Student: The target is D,D-heptose 1,7-bisphosphate phosphatase from Myxococcota, and the binder is a nanobody.
Target sequence: MIVHVPDRSRLRAGDHPRAALFLDRDGVLMEDVHFARSADDVRVLPRTREALDAVRADFALVVVTNQSGLARGFFDEEALAAMHAKLDEACALDAFYACPHHPEGAVARWASTCACRKPEPGLLLAAAEAHDLALDRSVMIGDAPRDVEAGRRAGVRSLLLENGHSLFEALEWIR
Starting nanobody, numbered straight along the chain: QVQLQESGGGLVQAGGSLRLSCAASGNTFSTSNQGWYRQAPGKEREFVAAISVVGFPFYADSVKGRFTISRDNAKNTVYLQMNSLKPEDTAVYYCASGLRTYWGQGTQVTVSS

A model of the two together, with the target as the first chain:
Amino acid sequence: MIVHVPDRSRLRAGDHPRAALFLDRDGVLMEDVHFARSADDVRVLPRTREALDAVRADFALVVVTNQSGLARGFFDEEALAAMHAKLDEACALDAFYACPHHPEGAVARWASTCACRKPEPGLLLAAAEAHDLALDRSVMIGDAPRDVEAGRRAGVRSLLLENGHSLFEALEWIR
Amino acid sequence: QVQLQESGGGLVQAGGSLRLSCAASGNTFSTSNQGWYRQAPGKEREFVAAISVVGFPFYADSVKGRFTISRDNAKNTVYLQMNSLKPEDTAVYYCASGLRTYWGQGTQVTVSS
């Protein structure tokens, strides 16, 4: 997995183990453009910062994302880091956990099965271990069945963000 | 596209119980989150309880421990068991599907002191 922790991350803030809000990237924080390849493809969804600001006092904000574009050769780790830096500038997130793998990938080091590609829970479990997160007080929000299943397998309450809804609406249930 | 019909509302004394039902029509019930909201006169509609597509319940703090949400995908129905009712629970209760996408007509719950 590929991990980015912003310099201004608040992962160490507050009492531990800390509750986390695990967030899918594409279709939850930013427009899903089907394999975003560069920072220019990062388009933050309306009211995303407002929603995150409403809950960041209570949750570590952790992105968990499948990025099989790395295995497919569509972009490299530098491009991924640039995408996450732009997203962090807009959203003020605490960590990014990305699975680069796909078993049919063209890039040999990423062309495998793994424990981190959702619906496998590995991204959530790795973040919780690394940052002392309380999975039983955490929530996973994603826009696909694989996201909700990854959360369930990690023992994290999971919620589907349905088409046409904002993150702001989904956070009503967890505040 | 989705029609929702609440039932089970009525008048009850404080400390009493009611069970609300919401029957859904359409083919997306089992793939959608389901929820209950309420609106008292002169107030905004507020979240009460929700149950995710995989069965995780969520509750407003004001109802935790007193209300229980459940879903039956075979019957396309969501339930709200309301125990230890208080006068401040008096409202029109709305069933919602898909994070406020589809709404029922509402059912009145009145809790007398």
């Amino acid at each position: 997995m590929i991990v980015h922790v912003p310099d201004r991350s608040r992962l160490r803030a507050g009492d531990h183990p800390r509750a986390a809000l695990f967030l899918d990237r594409d279709g939850v924080l930013m427009e899903d453009v089907h394999f975003a390849r560069s920072a220019d493809d990062v388009r933050v969804l309306p009211r995303t910062r407002e929603a995150l600001d409403a809950v960041r006092a209570d949750f570590a904000l952790v992105v968990v994302t499948n990025q099989s574009g790395l295995a497919r050769g569509f972009f490299d780790e530098e491009a991924l880091a640039a995408m996450h830096a732009k997203l962090d500038e807009a959203c003020a997130l605490d960590a990014f956990y990305a699975c680069p793998h796909h078993p049919e990938g063209a890039v040999a080091r990423w062309a495998s099965t793994c424990a981190c590609r959702k619906p496998e829970p590995g991204l959530l479990l790795a973040a919780a271990e690394a940052h002392d997160l309380a999975l039983d007080r955490s929530v996973m929000i994603g826009d696909a069945p694989r996201d909700v299943e990854a959360g369930r397998r990690a023992g994290v309450r999971s919620l589907l963000l349905e088409n046409g809804h904002s993150l702001f609406e989904a956070l009503e249930w967890i505040r | 596209q989705v029609q929702l019909q609440e039932s089970g509302g009525g008048l009850v004394q404080a400390g009493g119980s009611l069970r609300l039902s919401c029957a859904a029509s359409g083919n997306t019930f089992s793939t959608s989150n389901q929820g209950w909201y309420r609106q008292a006169p002169g107030k905004e509609r507020e979240f009460v309880a929700a149950i995710s597509v995989v069965g995780f319940p969520f509750y407003a703090d004001s109802v935790k421990g007193r209300f229980t949400i459940s879903r039956d995908n075979a019957k396309n129905t969501v339930y709200l068991q309301m125990n230890s009712l208080k006068p401040e629970d008096t409202a029109v209760y709305y069933c919602a599907s898909g994070l406020r996408t589809y709404w029922g007509q509402g059912t009145q719950v009145t809790v007398s002191s």

Tutor: Every structure and every binding effect we discuss is a computed prediction, not a laboratory result.

Student: Start with G98K in CDR3. It puts a long, positively charged side chain where there was none. What happens?

Tutor: It ranks far lower than the starting design, which stays the running best. In the start, the backbone of Gly98 hydrogen-bonds to the target's His165. Lys98 has no reliably modelled position, so the contacts give no clear reason. Perhaps the much larger side chain is hard to fit in this version of the loop.

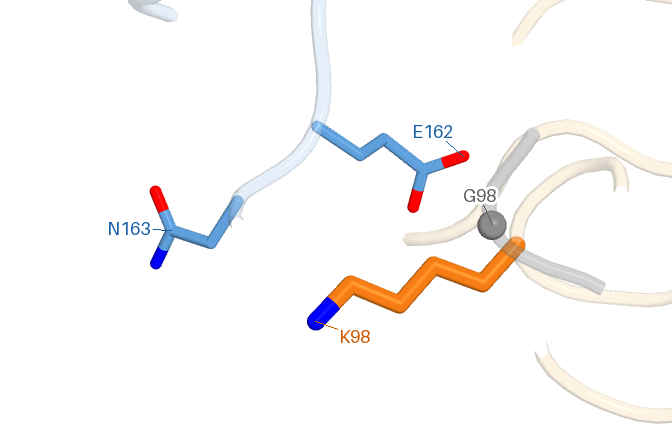
Close-up of G98K, with the old side chain gray, the new one orange, and the target's Glu162 and Asn163 blue. Dashes in these pictures mark polar contacts in a single prediction; some don't hold up in repeat predictions, and the text doesn't count them.

Student: Next, two CDR2 substitutions together on the starting design: S52N and V54T. Both keep the size roughly similar. Do they matter?

Tutor: The pair is predicted to be deleterious, so the start is kept. Before the change, the Ser52 side chain hydrogen-bonds to the backbone of the target's Ser158, and Val54 sits against the target's Val148. Neither replacement is placed with confidence. Threonine is more polar than valine and may suit Val148 less well, but the two effects can't be separated.

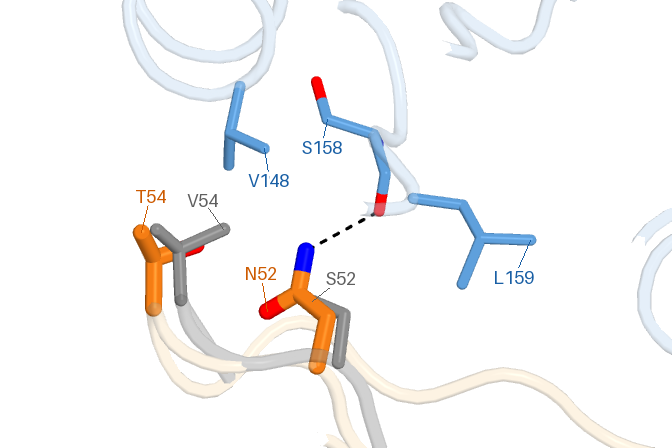
Close-up of S52N and V54T near the target's Val148, Ser158 and Leu159.

Student: What about F58Y in CDR2 combined with R100G in CDR3? One adds a hydroxyl, the other deletes a charged side chain.

Tutor: This design is strongly disfavored by the calculation, and the start remains the running best. Phe58 lies against the target's Arg157, Trp173 and Ile174, while Arg100 forms a salt bridge with its Glu172. Glycine has no charge to offer Glu172, which probably costs something. How much of the drop belongs to Tyr58 is unclear from this design alone.

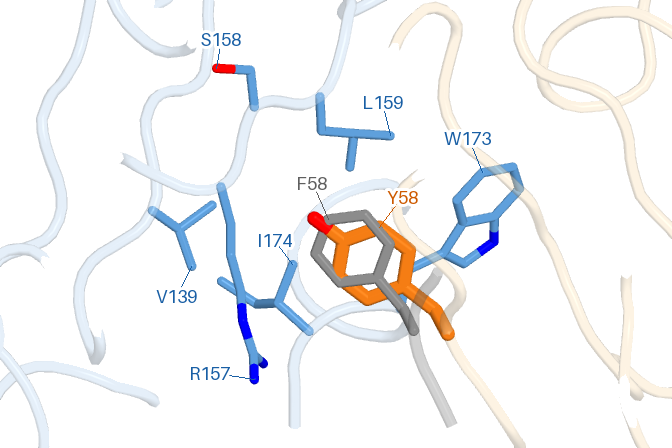
Close-up of F58Y, with the target's Val139, Arg157, Ser158, Leu159, Trp173 and Ile174.

Student: Then take position 58 by itself: F58T, a small, partly polar residue for a large aromatic one.

Tutor: Predicted affinity is much lower, and the start still stands. Threonine is too small to replace the broad contact Phe58 makes with the target's Arg157, Trp173 and Ile174, and it has no dependable modelled position. Lost nonpolar surface is the likely reason.

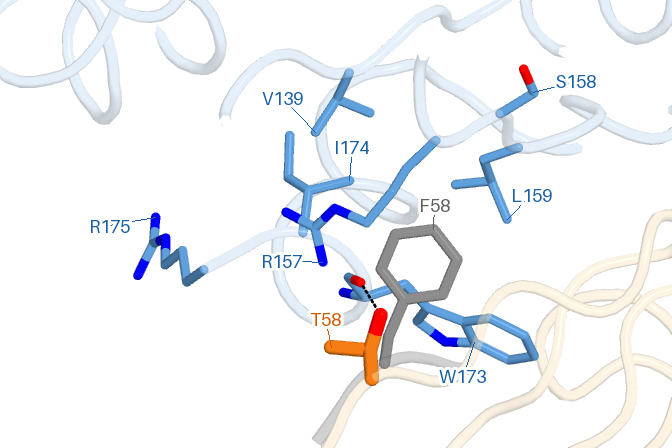
Close-up of F58T, with the target's Val139, Arg157, Ser158, Leu159, Trp173, Ile174 and Arg175.

Student: Now G55D, also in CDR2, which introduces a negative charge. Does that help or hurt?

Tutor: It is expected to help, and Asp55 joins the running best. The contacts don't explain why: neither Gly55 nor Asp55 holds a lasting contact with the target.

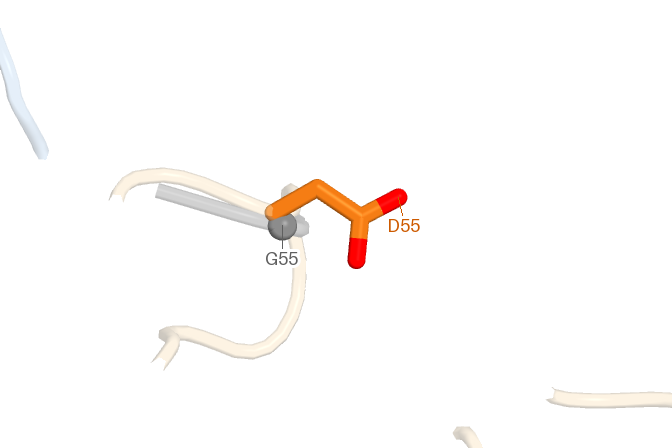
Close-up of G55D; no target residue is close enough to be drawn.

Student: With Asp55 in place, try F58Y alone. The ring stays and only a hydroxyl is added.

Tutor: Even so, it ranks far lower, and the Asp55 design is kept. In that design Phe58 touches the target's Val139, Arg157, Leu159, Trp173 and Ile174, mostly nonpolar company. A polar hydroxyl is probably unwelcome there, though Tyr58 isn't placed confidently enough to show it. Here the substitution is tested on its own, so the loss does belong to tyrosine.

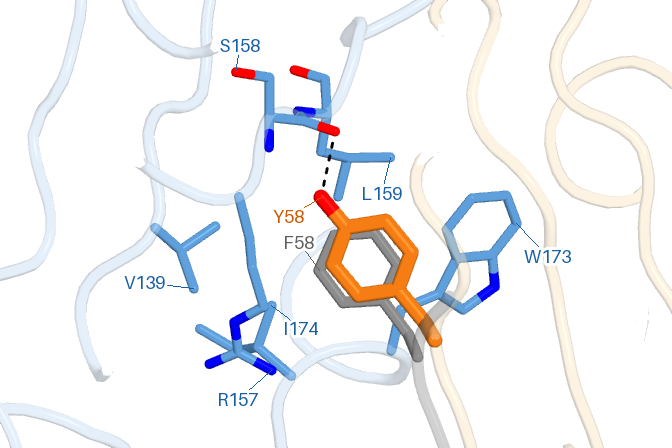
Close-up of F58Y beside the target's Val139, Arg157, Ser158, Leu159, Trp173 and Ile174.

Student: Next door is P57L, which trades a rigid ring for a flexible nonpolar chain. How does it fare?

Tutor: The calculation favors it, so the running best now carries Asp55 and Leu57. Pro57 makes only slight contact with the target's Arg157, whereas the backbone of Leu57 hydrogen-bonds to that residue. Proline lacks the backbone N–H that leucine has, which may be why the bond appears only after the exchange.

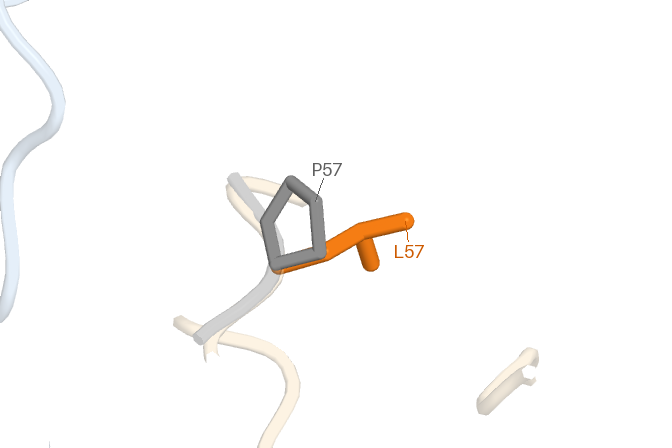
Close-up of P57L; no target residue is close enough to be drawn.

Student: On that design, combine S32Y in CDR1 with A50I in CDR2. Both side chains get bigger.

Tutor: The pair is expected to hurt badly, and the running best is unchanged. Residue 32 grazes the target's Glu162 before and after, and residue 50 stays against its Trp173. The losses are elsewhere: Asn33 leaves Trp173, and Leu99 gives up its backbone hydrogen bond to His165 and its contact with Ala170. Phe58 gains only Ser158. Added bulk may push neighbors out of place, but the design can't say which substitution is responsible.

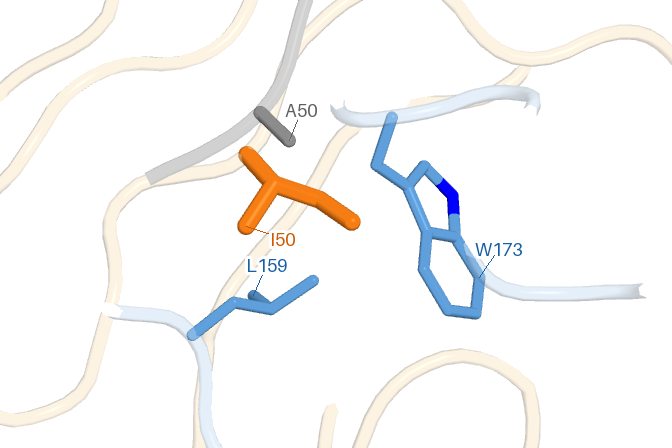
Close-up of A50I near the target's Leu159 and Trp173.

Student: Another pair: V54N in CDR2 and T101H in CDR3. Asparagine is more polar than valine, and histidine is larger than threonine.

Tutor: Together they rank lower, so neither is kept. Asn54 still rests against the target's Val148, a poor match of polar with nonpolar. His101 lies against the target's His165, where Thr101 had hydrogen-bonded to it. Leu99 loses its contact with Leu161 and its backbone hydrogen bond to His165, while the backbone of Phe47 gains one to Glu172. The blame can't be divided between the two.

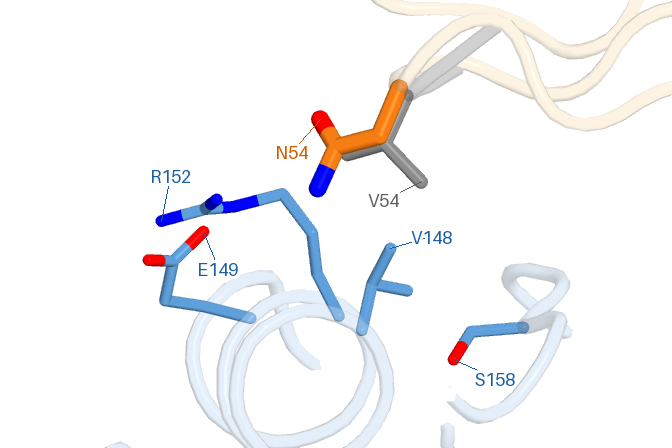
Close-up of V54N near the target's Val148, Glu149, Arg152 and Ser158.

Student: Back to position 58 with F58W, an even larger aromatic residue.

Tutor: It is strongly disfavored, and Phe58 stays. Curiously, Trp58 keeps every contact of Phe58, with the target's Arg157, Leu159, Trp173 and Ile174, and adds Val139. The contact list therefore doesn't explain the result. Strain from fitting the bigger side chain is one possibility.

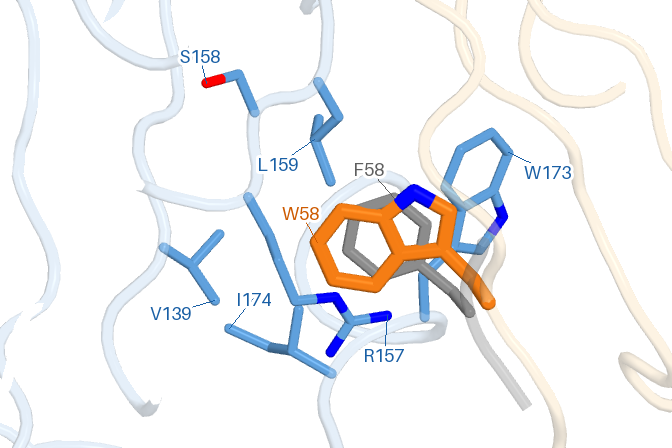
Close-up of F58W with the target's Val139, Arg157, Ser158, Leu159, Trp173 and Ile174.

Student: If tryptophan is larger, what about F58I, which is nonpolar but smaller and not aromatic?

Tutor: Predicted affinity again falls sharply, leaving the running best as it was. Ile58 has no trustworthy position against the residues Phe58 covered. Being greasy is apparently not enough; the flat aromatic ring seems to matter too.

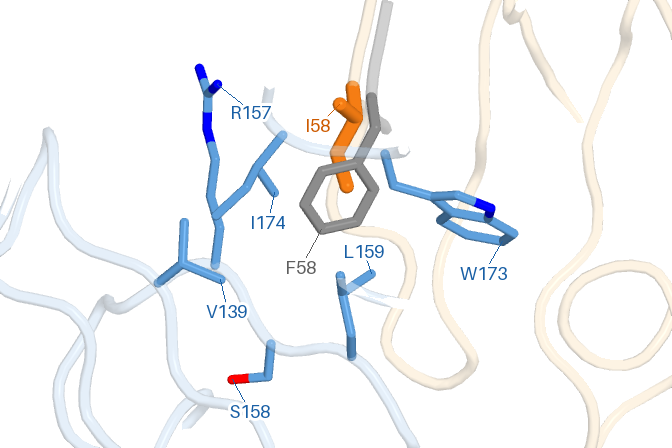
Close-up of F58I with the target's Val139, Arg157, Ser158, Leu159, Trp173 and Ile174.

Student: Could a larger neighbor make up for a smaller residue 58? Take A50M with F58T.

Tutor: No, the pair is predicted to be highly deleterious, and the running best holds. Ala50 sits against the target's Trp173, and Phe58 spans Arg157, Leu159, Trp173 and Ile174; neither replacement is placed reliably. F58T was already very costly alone in the starting design, so it probably weighs heavily here. The share due to Met50 is unknown.

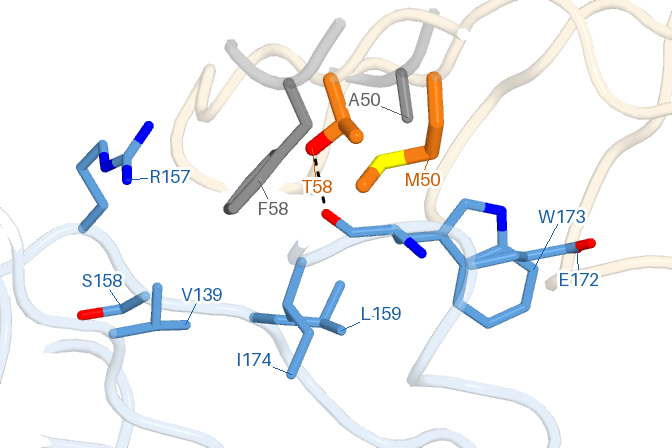
Close-up of F58T and A50M near the target's Val139, Arg157, Ser158, Leu159, Glu172, Trp173 and Ile174.

Student: Now F56V in CDR2 with R100Y in CDR3: a smaller nonpolar residue, and an aromatic in place of a charge.

Tutor: This one ranks far lower, so both original residues remain. Phe56 covers the target's Arg152, Val156, Arg157 and Ser158, and Arg100 has its salt bridge with Glu172. Valine offers less surface and tyrosine no positive charge, so either loss could contribute. Neither new side chain has a dependable position.

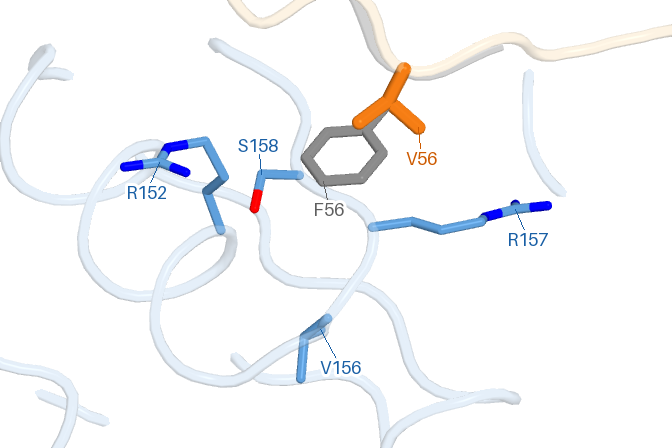
Close-up of F56V with the target's Arg152, Val156, Arg157 and Ser158.

Student: What if Asp55 is reversed, with D55G on the running best?

Tutor: The reversal is predicted to be deleterious, so Asp55 stays. This agrees with the earlier gain from G55D, now with Leu57 present. Again, neither residue has a lasting contact with the target, and the cause remains open.

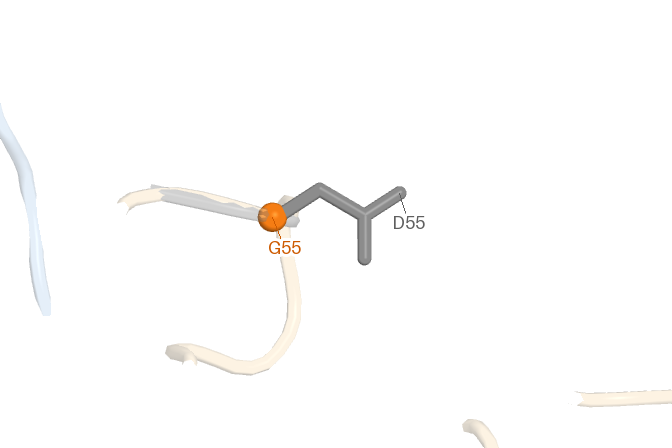
Close-up of D55G; no target residue is close enough to be drawn.

Student: Next, A50G in CDR2 together with G98K in CDR3. One side chain is trimmed away and another is added.

Tutor: The pair is strongly favored, and the running best now has Gly50, Asp55, Leu57 and Lys98. Gly50 only grazes the target's Trp173, but Lys98 now lies against its Glu162, where opposite charges should attract. The backbone bonds shift as well: Leu99 switches from His165 to Glu162, and Arg100 picks up His165. Phe58 loses Leu159. G98K alone did badly in the starting design, so the gain may depend on the pairing, but A50G hasn't been tested alone.

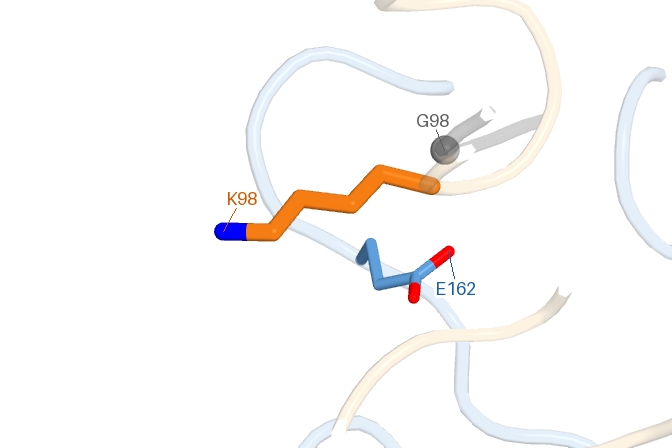
Close-up of G98K near the target's Glu162.

Student: Does position 50 tolerate some bulk in this new design? Try G50V.

Tutor: It ranks lower, so Gly50 is kept. Val50 only brushes the target's Leu159 and Trp173. Phe58 regains Leu159 and Arg100 reaches Trp173, but Asn33 loses Trp173, Ser52 loses Leu159, and Thr101 loses its hydrogen bond to His165. Even modest bulk here probably disturbs the neighbors.

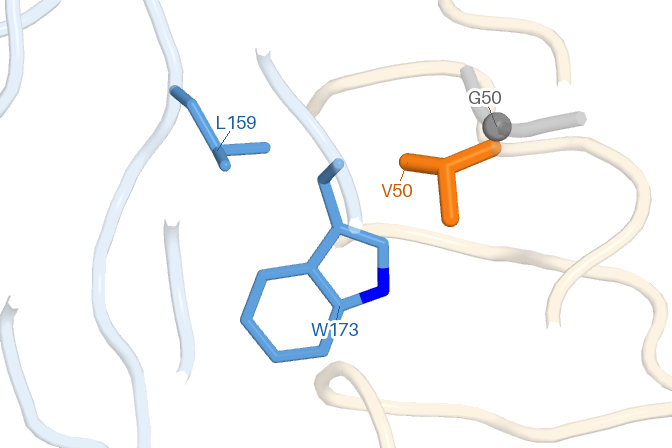
Close-up of G50V near the target's Leu159 and Trp173.

Student: And F56L, by itself, on the running best? It stays nonpolar but drops the ring.

Tutor: It is expected to hurt badly, and Phe56 remains. Leu56 still touches the target's Arg157 and Ser158 but no longer Arg152 or Val156. Ser52 loses its hydrogen bond to the backbone of Ser158 and its contact with Leu159, and Leu99 loses Leu161. A new backbone hydrogen bond from Lys98 to His165 doesn't make up for this. Leucine probably covers too little surface.

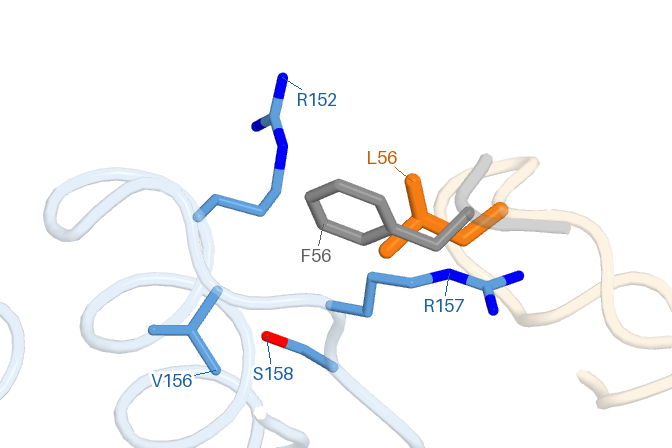
Close-up of F56L with the target's Arg152, Val156, Arg157 and Ser158.

Student: So which design is the overall best?

Tutor: The one with A50G, G55D, P57L and G98K, which ranks far higher than the start in the calculation.
Best design: QVQLQESGGGLVQAGGSLRLSCAASGNTFSTSNQGWYRQAPGKEREFVAGISVVDFLFYADSVKGRFTISRDNAKNTVYLQMNSLKPEDTAVYYCASKLRTYWGQGTQVTVSS

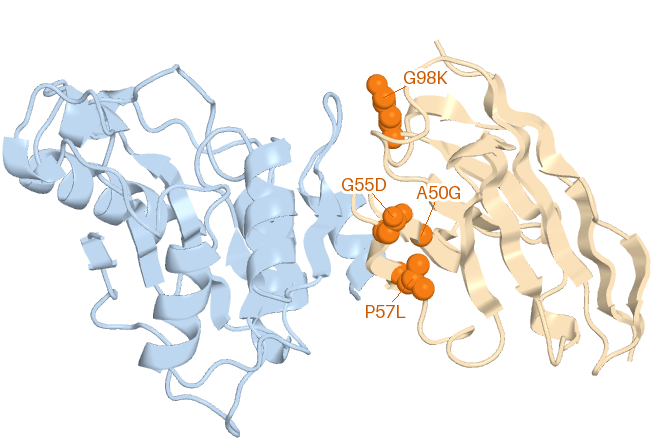
The whole complex, with the target pale blue, the binder pale orange, and the side chains that differ from the start shown as orange spheres.

Student: What does this target want from a binder?

Tutor: The predictions favor two phenylalanines in CDR2 above all. Phe58 lies against the target's Arg157, Trp173 and Ile174, and tyrosine, tryptophan, isoleucine and threonine all rank far lower there. Phe56 covers Arg152, Val156, Arg157 and Ser158, and even leucine is a poor substitute.

Position 50, beside Trp173, seems to want very little side chain: valine is worse than glycine, and the designs with isoleucine or methionine also did badly, though each had a second substitution. Leu57 helps, perhaps through its backbone bond to Arg157. Asp55 helps for reasons the contacts don't show.

In CDR3, a positive charge at 100 suits Glu172, and lysine at 98 can face Glu162. Keep some doubt about both: Arg100 was only ever replaced alongside another residue, and Lys98 succeeded only together with Gly50. Ser52, Val54 and Thr101 also look worth keeping, on similarly mixed evidence. Asn33, which hydrogen-bonds to Leu160 and Glu162, was never varied.

What to avoid, then, is any change to Phe58, a smaller residue at 56, and added bulk at 50.